Biochemist: The target is an ECF-subfamily RNA polymerase sigma-70 factor from Sedimentibacter: MGNNEYFCKVYTIAFRLTGEERIASQMSVLAIENIAPKMNTGDIPSIVLKDTAMEIMKIFLSEPDFQTFYFNKTSNDTVSQNLMLQKAVLSLEPINRAAIVWRDMLGFKIDDLAVAAKCSKQTLYCELNNARNHLRTKLFECSEKEII

The starting design is a 72-residue minibinder: SSILSMRGMDKMYRKDKAELEEKLAELKEELAKTDSKKERKKLKKQIYEVQQMIIGVENGGAKFKDFLNGLQ

Predicted complex (target, then binder):
């Protein structure tokens, strides 16, 4: 994974959690800065991305100013599944949002998120499936209204 | 990173169930081979915790409230 791809992936994670370009950029830079001293000359991009994503989760779950909430408004013109999904994710509580991004977007193990969130795996599996049900309902409603 | 989708969430749900059920089976098999009272107590606790995770995976938001009310 090249440096440009790494930075794009870090920003994408941060944007999925926050939905706001300035906040996503700020959180990305902070996460990268926080892990840089721990990353020597190693060139294992998949490990660096996971460590950076872990730091993003620590920052997001500990800093209310990054925990932006977006009330999902549906209009006749809003038909994009990407836009609807991003809005639905931003309507989740921070822990639910972190769980769905960590597991269902990034494919990382819940065990590792439990460390970052400082909560039990049992709680996170419950939060994750609450989030899945919420998003499943939103995606299904969009699918029924407009077939794209 | 990939985009979230209904298909992707269903795939990860099935993966979560399979991984936890496999872990549960491994712990039960290990318990059957273990004689130490201390280690058996530890394994029984781990089995209980995995069973709670499986319940969490199978139950959504409404069931999560029922879980908190006493379905441990």
């Amino acid at each position: 994974m090249g440096n440009n791809e790494y930075f794009c992936k870090v920003y994408t994670i941060a944007f999925r959690l926050t939905g706001e370009e300035r906040i996503a950029s700020q959180m990305s830079v902070l996460a990268i800065e926080n892990i840089a001293p721990k990353m020597n000359t190693g060139d294992i991009p998949s490990i660096v991305l996971k460590d950076t994503a872990m730091e993003i989760m620590k920052i997001f779950l500990s800093e209310p100013d990054f925990q932006t909430f977006y009330f999902n408004k549906t209009s006749n013109d809003t038909v994009s599944q990407n836009l609807m999904l991003q809005k639905a994710v931003l309507s989740l509580e921070p822990i639910n949002r972190a769980a769905i991004v960590w597991r269902d977007m990034l494919g990382f193990k819940i065990d590792d998120l439990a460390v970052a969130a400082k909560c039990s795996k049992q709680t996170l599996y419950c939060e994750l499936n609450n989030a899945r049900n919420h998003l499943r309902t939103k995606l299904f409603e969009c699918s029924e209204k407009e077939i794209i | 990173s990939s985009i979230l989708s209904m298909r992707g969430m269903d795939k990860m749900y099935r993966k979560d169930k399979a991984e936890l059920e496999e872990k549960l089976a491994e712990l039960k098999e290990e318990l059957a081979k273990t004689d130490s009272k201390k280690e058996r107590k530890k394994l029984k606790k781990q089995i209980y915790e995995v069973q709670q995770m499986i319940i969490g995976v199978e139950n959504g938001g409404a069931k999560f409230k029922d879980f908190l009310n006493g379905l441990q």

How does it sit?

Structural biologist: Its first helix lays Leu4, Met6, Met9 and Met12 against the target, while Asp16 and Glu19 pair with target arginines. Leu20 joins Met53 and Val57, from the second helix, around target Tyr125. All structures and effects here come from comparing computed predictions, not from measurement. Residues are the binder's unless I say target.

Biochemist: Glu19 forms a salt bridge with target Arg103. Does the Glu19 to Pro mutant bind more tightly or more loosely?

Structural biologist: Far more loosely, by prediction, and no reliable pose emerges. Proline removes the charge and probably disrupts the first helix.

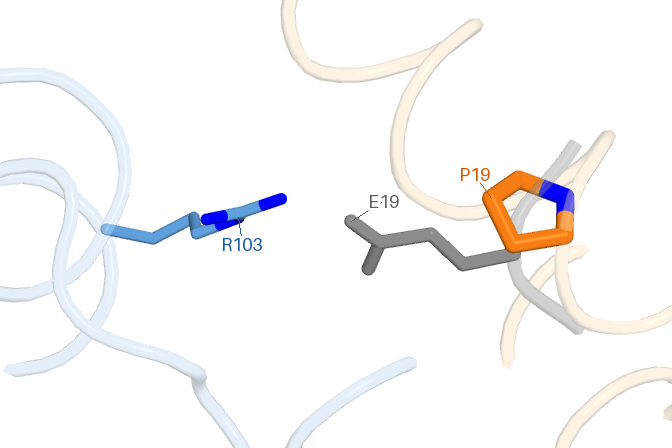
Glu19 to Pro beside target Arg103, with the old side chain gray, the new one orange and the target blue. Only one of the repeated predictions is pictured each time, with dashes for its possible hydrogen bonds; the description keeps to bonds found in a majority of the models.

Biochemist: Lys15 sits near the like charge of target Arg103. Would Lys15 to Glu make a stronger or weaker candidate?

Structural biologist: Much weaker, the prediction suggests. The binder has no convincing placement, so contacts cannot explain why an apparently complementary charge hurts.

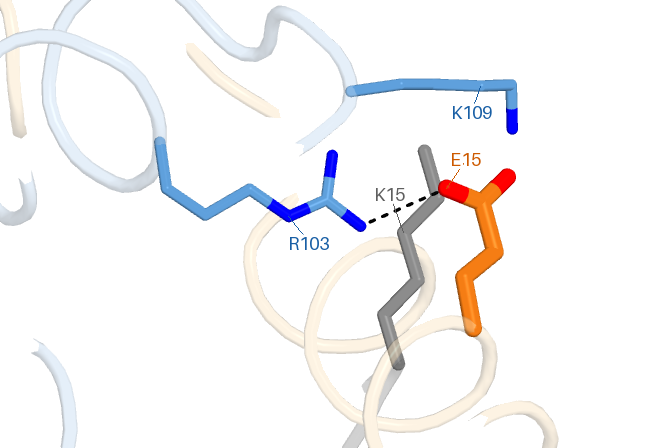
Lys15 to Glu, with target Arg103 and Lys109.

Biochemist: Met6 rests on target Leu139; Asp16 bridges target Arg103 and Arg132 and touches target Tyr125. Keep or cut Met6 to Val with Asp16 to Glu?

Structural biologist: Cut; predicted binding worsens greatly, with no dependable pose. Disturbing the double salt bridge could be responsible, but this mutant cannot separate the substitutions.

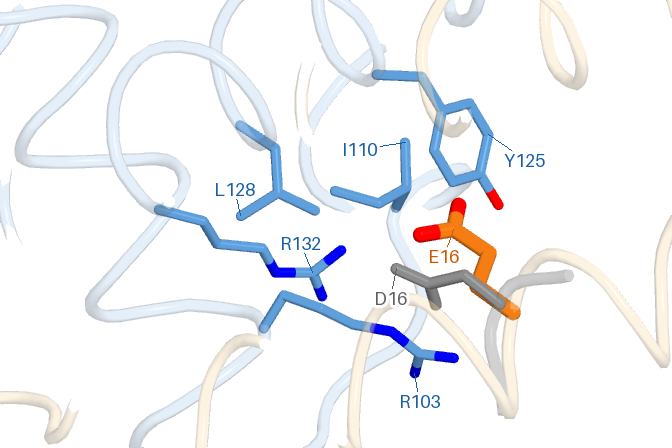
Asp16 to Glu laid onto the earlier pose, with target Arg103, Tyr125 and Arg132.

Biochemist: Asn59, on the second helix, has no steady partner. How does Asn59 to Thr look?

Structural biologist: Unremarkable, with modelled binding about unchanged. Thr59 grazes target Asn129, which gains a hydrogen bond to the Val57 backbone, apparently to little effect. The start remains the working design.

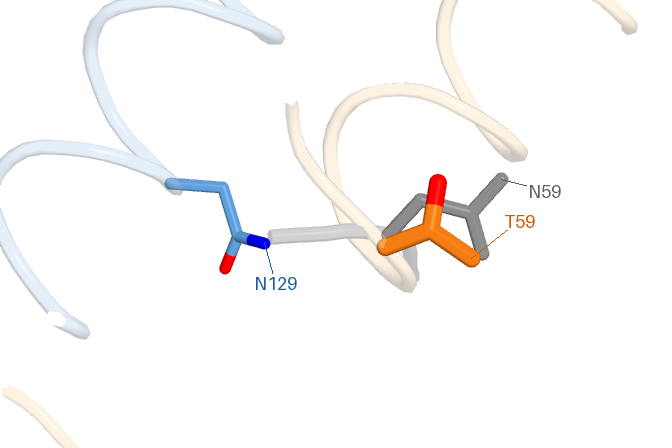
Asn59 to Thr, with target Asn129.

Biochemist: Gly56 only brushes target Tyr125, Cys126 and Asn129. How would binding shift with Gly56 to Gln?

Structural biologist: It is predicted to strengthen. Gln56 lies against target Tyr125 and Cys126, and Phe67 gains contact with target Phe140. Glutamine probably fills empty space and favors the helix more than glycine does. This becomes the working design.

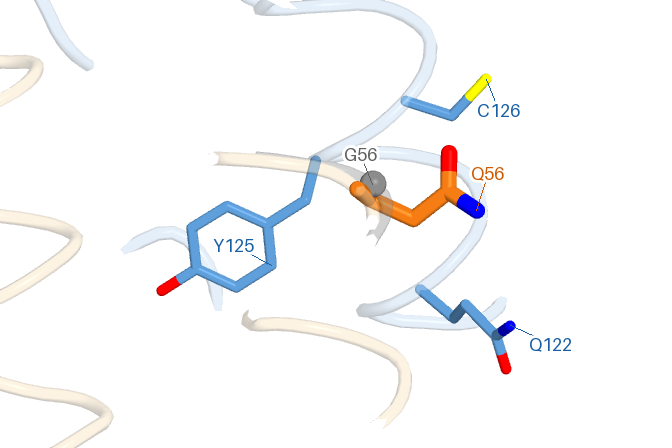
Gly56 to Gln, with target Gln122, Tyr125 and Cys126.

Biochemist: Back to the aspartate bridging two target arginines. Should Asp16 to Glu alone be avoided?

Structural biologist: Yes, computed binding drops steeply, and the pose becomes uncertain. The charge is conserved, so one extra methylene likely misplaces the carboxylate between target Arg103 and Arg132.

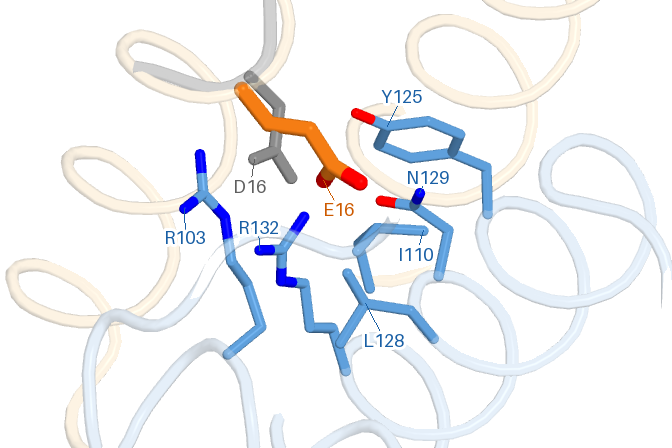
Asp16 to Glu laid onto the earlier pose, with target Arg103, Tyr125, Asn129 and Arg132.

Biochemist: Phe64 leans on target Arg136. Is Phe64 to Gln tighter or looser than the working design?

Structural biologist: Tighter, by prediction, and it is carried forward. Gln64 hydrogen-bonds to that arginine, which plausibly suits an amide better than a ring. Other contacts shift too: Tyr13 meets target Arg132, and Ser2 trades a backbone hydrogen bond with target Arg16 for one with target Met105.

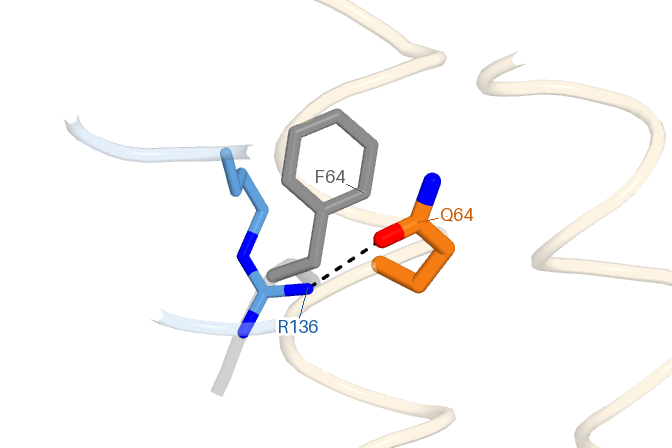
Phe64 to Gln beside target Arg136, with the old binder laid onto the new pose.

Biochemist: Leu4 touches target Leu85 and Met105, while Lys23 has no regular contact. Stronger or weaker with Leu4 to Glu and Lys23 to Glu together?

Structural biologist: Stronger in the model, so both enter the working design. Glu4 has no lasting partner, while Glu23 forms a salt bridge with target Lys121, despite nearby target Asp111. That bridge may outweigh the lost packing, but neither substitution is tested alone.

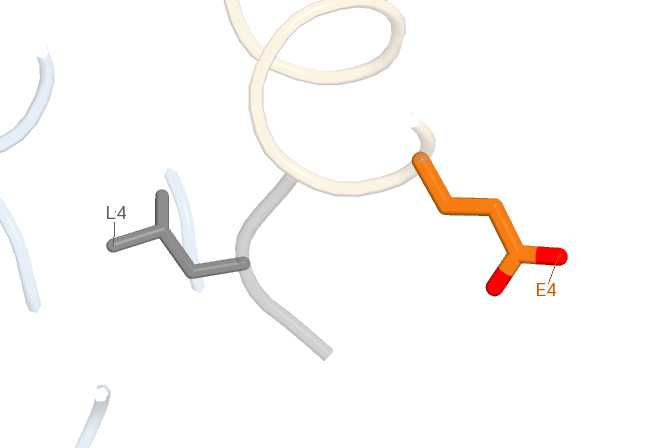
Leu4 to Glu, with the old binder laid onto the new pose and no target residue close enough to draw.

Biochemist: Lys63 now lies near target Arg136, positive beside positive. Your call on Lys63 to Glu?

Structural biologist: Cut; predicted binding worsens. Glu63 only skims target Asn133 and Arg136 and forms no salt bridge. The contacts don't clearly explain the loss.

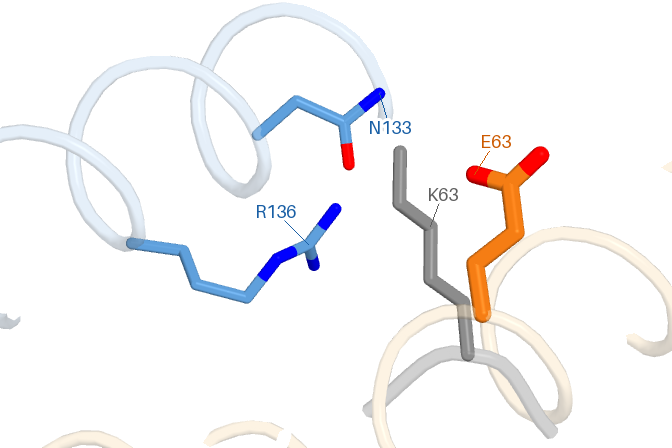
Lys63 to Glu, with target Asn133 and Arg136.

Biochemist: Gln52 grazes target Gln122, and Gln56 rests on target Cys126. How does Gln52 to Met with Gln56 to Phe look?

Structural biologist: Poor; modelled binding deteriorates badly. The binder sits differently, with Met52 on target Leu85, Asp104 and Met105, and Phe56 on target Thr12, Ile13, Met105 and Leu106. Together, the greasy side chains may favor another patch at the original interface's expense.

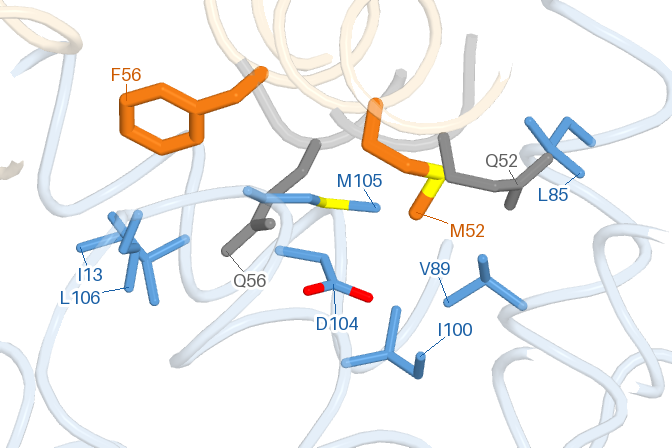
Gln52 to Met and Gln56 to Phe near target Ile13, Leu85 and Met105, with the old binder laid onto the new pose.

Biochemist: Ser1 scarcely reaches target Gln81. How would binding shift with Ser1 to Thr?

Structural biologist: It isn't expected to shift. Threonine makes the same glancing contact, probably too peripheral to matter, and serine stays.

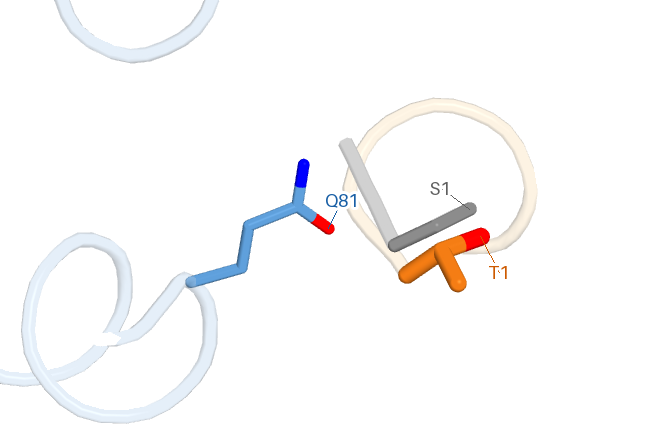
Ser1 to Thr, with target Gln81.

Biochemist: Take the lysine beside target Arg136 again. Should Lys63 to Trp be avoided?

Structural biologist: Yes, predicted binding drops sharply. Trp63 finds no steady partner, Tyr13 loses its hydrogen bond to target Asn129, and Phe67 comes off target Arg136. The bulky ring may unsettle its surroundings.

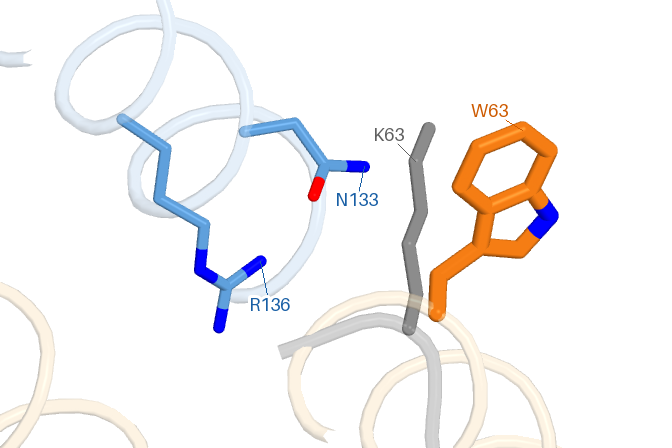
Lys63 to Trp, with target Asn133 and Arg136.

Biochemist: With Gln56 lying against target Cys126, does Gln56 to Glu bind more tightly or more loosely?

Structural biologist: Neither; it is predicted to bind about as well. Glu56 keeps that packing and adds a hydrogen bond to target Asn129, suggesting shape matters more than charge here. The working design retains glutamine.

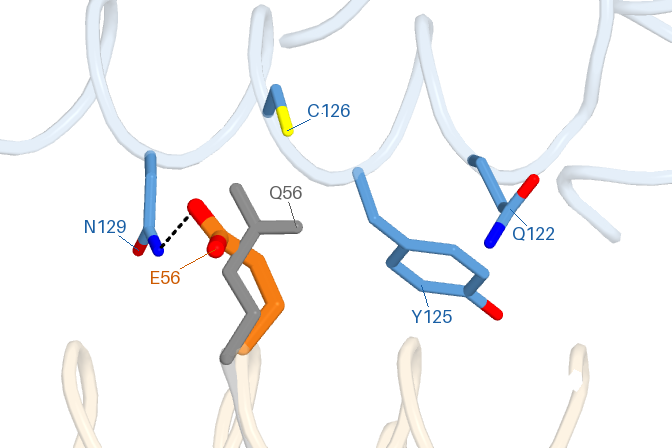
Gln56 to Glu, with target Tyr125, Cys126 and Asn129.

Biochemist: Met12 lies across target Arg103 and Asp104. Would Met12 to Glu be stronger or weaker?

Structural biologist: Far weaker, as modelled. Glu12 loses the packing on that arginine and presses a negative charge against the aspartate, which probably repels it.

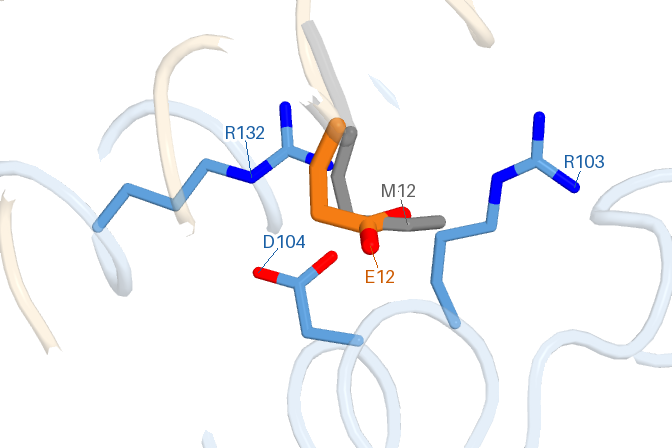
Met12 to Glu, with target Arg103, Asp104 and Arg132.

Biochemist: And Met12 to His, at that same contact: keep, cut or indifferent?

Structural biologist: Cut; computed binding is much worse. His12 touches target Asp104 but no longer lies against target Arg103, and Tyr13 loses its hydrogen bond. Methionine's flexible reach seems to matter, beyond simply avoiding repulsion.

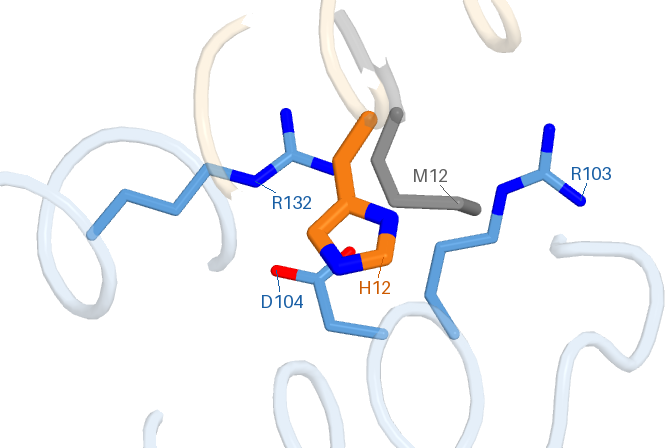
Met12 to His, with target Arg103, Asp104 and Arg132.

Biochemist: Met9 nestles against target Arg132 and Leu135, and Asp16 holds its two target arginines. How does Met9 to Phe with Asp16 to Lys look?

Structural biologist: Very poor; predicted binding falls heavily, with no trustworthy pose. Lysine between two arginines is probably repelled, though the phenylalanine may contribute.

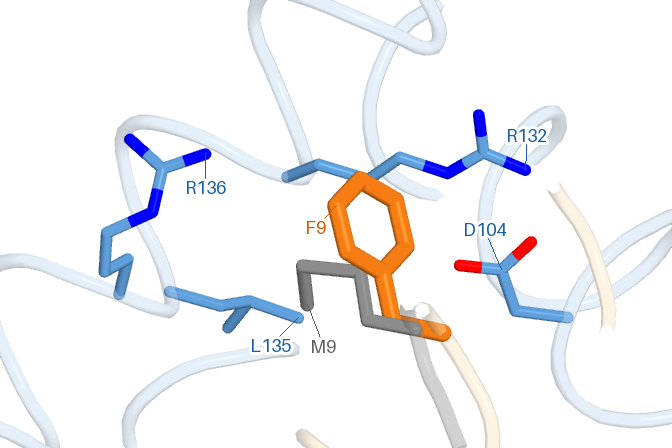
Met9 to Phe laid onto the earlier pose, with target Asp104, Arg132, Leu135 and Arg136.

Biochemist: Tyr13 hydrogen-bonds to target Asn129 and, like Met9, touches target Arg132. How would binding shift with Met9 to Phe plus Tyr13 to Arg?

Structural biologist: It is expected to weaken greatly. Phe9 contacts target Ile100, Arg132, Leu135 and Arg136, but Arg13 gives up tyrosine's contacts and approaches positive target Arg136. Repulsion, the ring's bulk or both could be responsible.

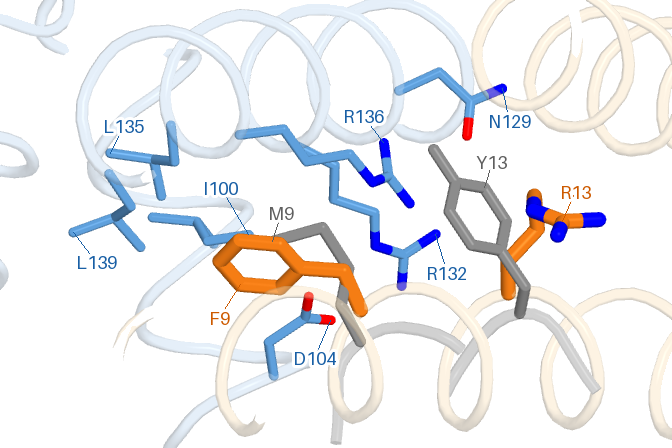
Met9 to Phe and Tyr13 to Arg, with target Ile100, Asn129, Arg132, Leu135 and Arg136.

Biochemist: Should Met12 to Tyr be avoided, where methionine spans target Arg103 and Asp104?

Structural biologist: Yes, modelled binding drops, though less than with glutamate or histidine. Tyr12 touches target Asp104 and hydrogen-bonds to its backbone, perhaps partly compensating. Like both of those, it loses the packing on target Arg103.

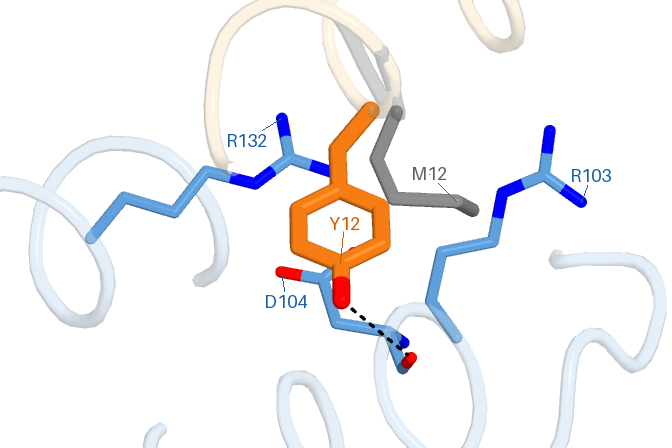
Met12 to Tyr, with target Arg103, Asp104 and Arg132.

Biochemist: Which design ranks best overall?

Structural biologist: The one combining Leu4 to Glu, Lys23 to Glu, Gly56 to Gln and Phe64 to Gln, with a confidently modelled interface and far better predicted binding than the start: SSIESMRGMDKMYRKDKAELEEELAELKEELAKTDSKKERKKLKKQIYEVQQMIIQVENGGAKQKDFLNGLQ

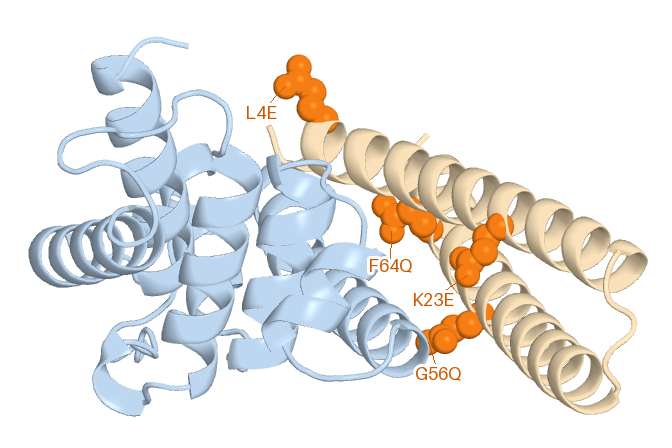
The final complex, target pale blue and binder pale orange, with side chains that differ from the start as orange spheres.

Biochemist: What does this target want from a binder?

Structural biologist: The predictions favor carefully placed acids along the first helix: a short aspartate at 16 between target Arg103 and Arg132, and glutamate at 19. Glu23 opposite target Lys121 fits that pattern, though its benefit appears only alongside Glu4. They favor flexible methionine at 12 and, on evidence from paired substitutions, keeping Met9 and Tyr13.

On the second helix, they favor glutamine or glutamate at 56 against target Cys126, and a hydrogen-bonding glutamine at 64 for target Arg136. Hydrophobic contacts complete the modelled interface, with Leu20, Met53 and Val57 around target Tyr125, and Phe67 and Leu71 on target Phe140.

They disfavor proline at 19, a longer acid at 16, an acid or ring at 12, tryptophan at 63, and paired hydrophobic substitutions at 52 and 56. Nor does every like-charge pair need fixing: Lys15 and Lys63 both neighbor target arginines, yet glutamate at either is predicted to weaken binding.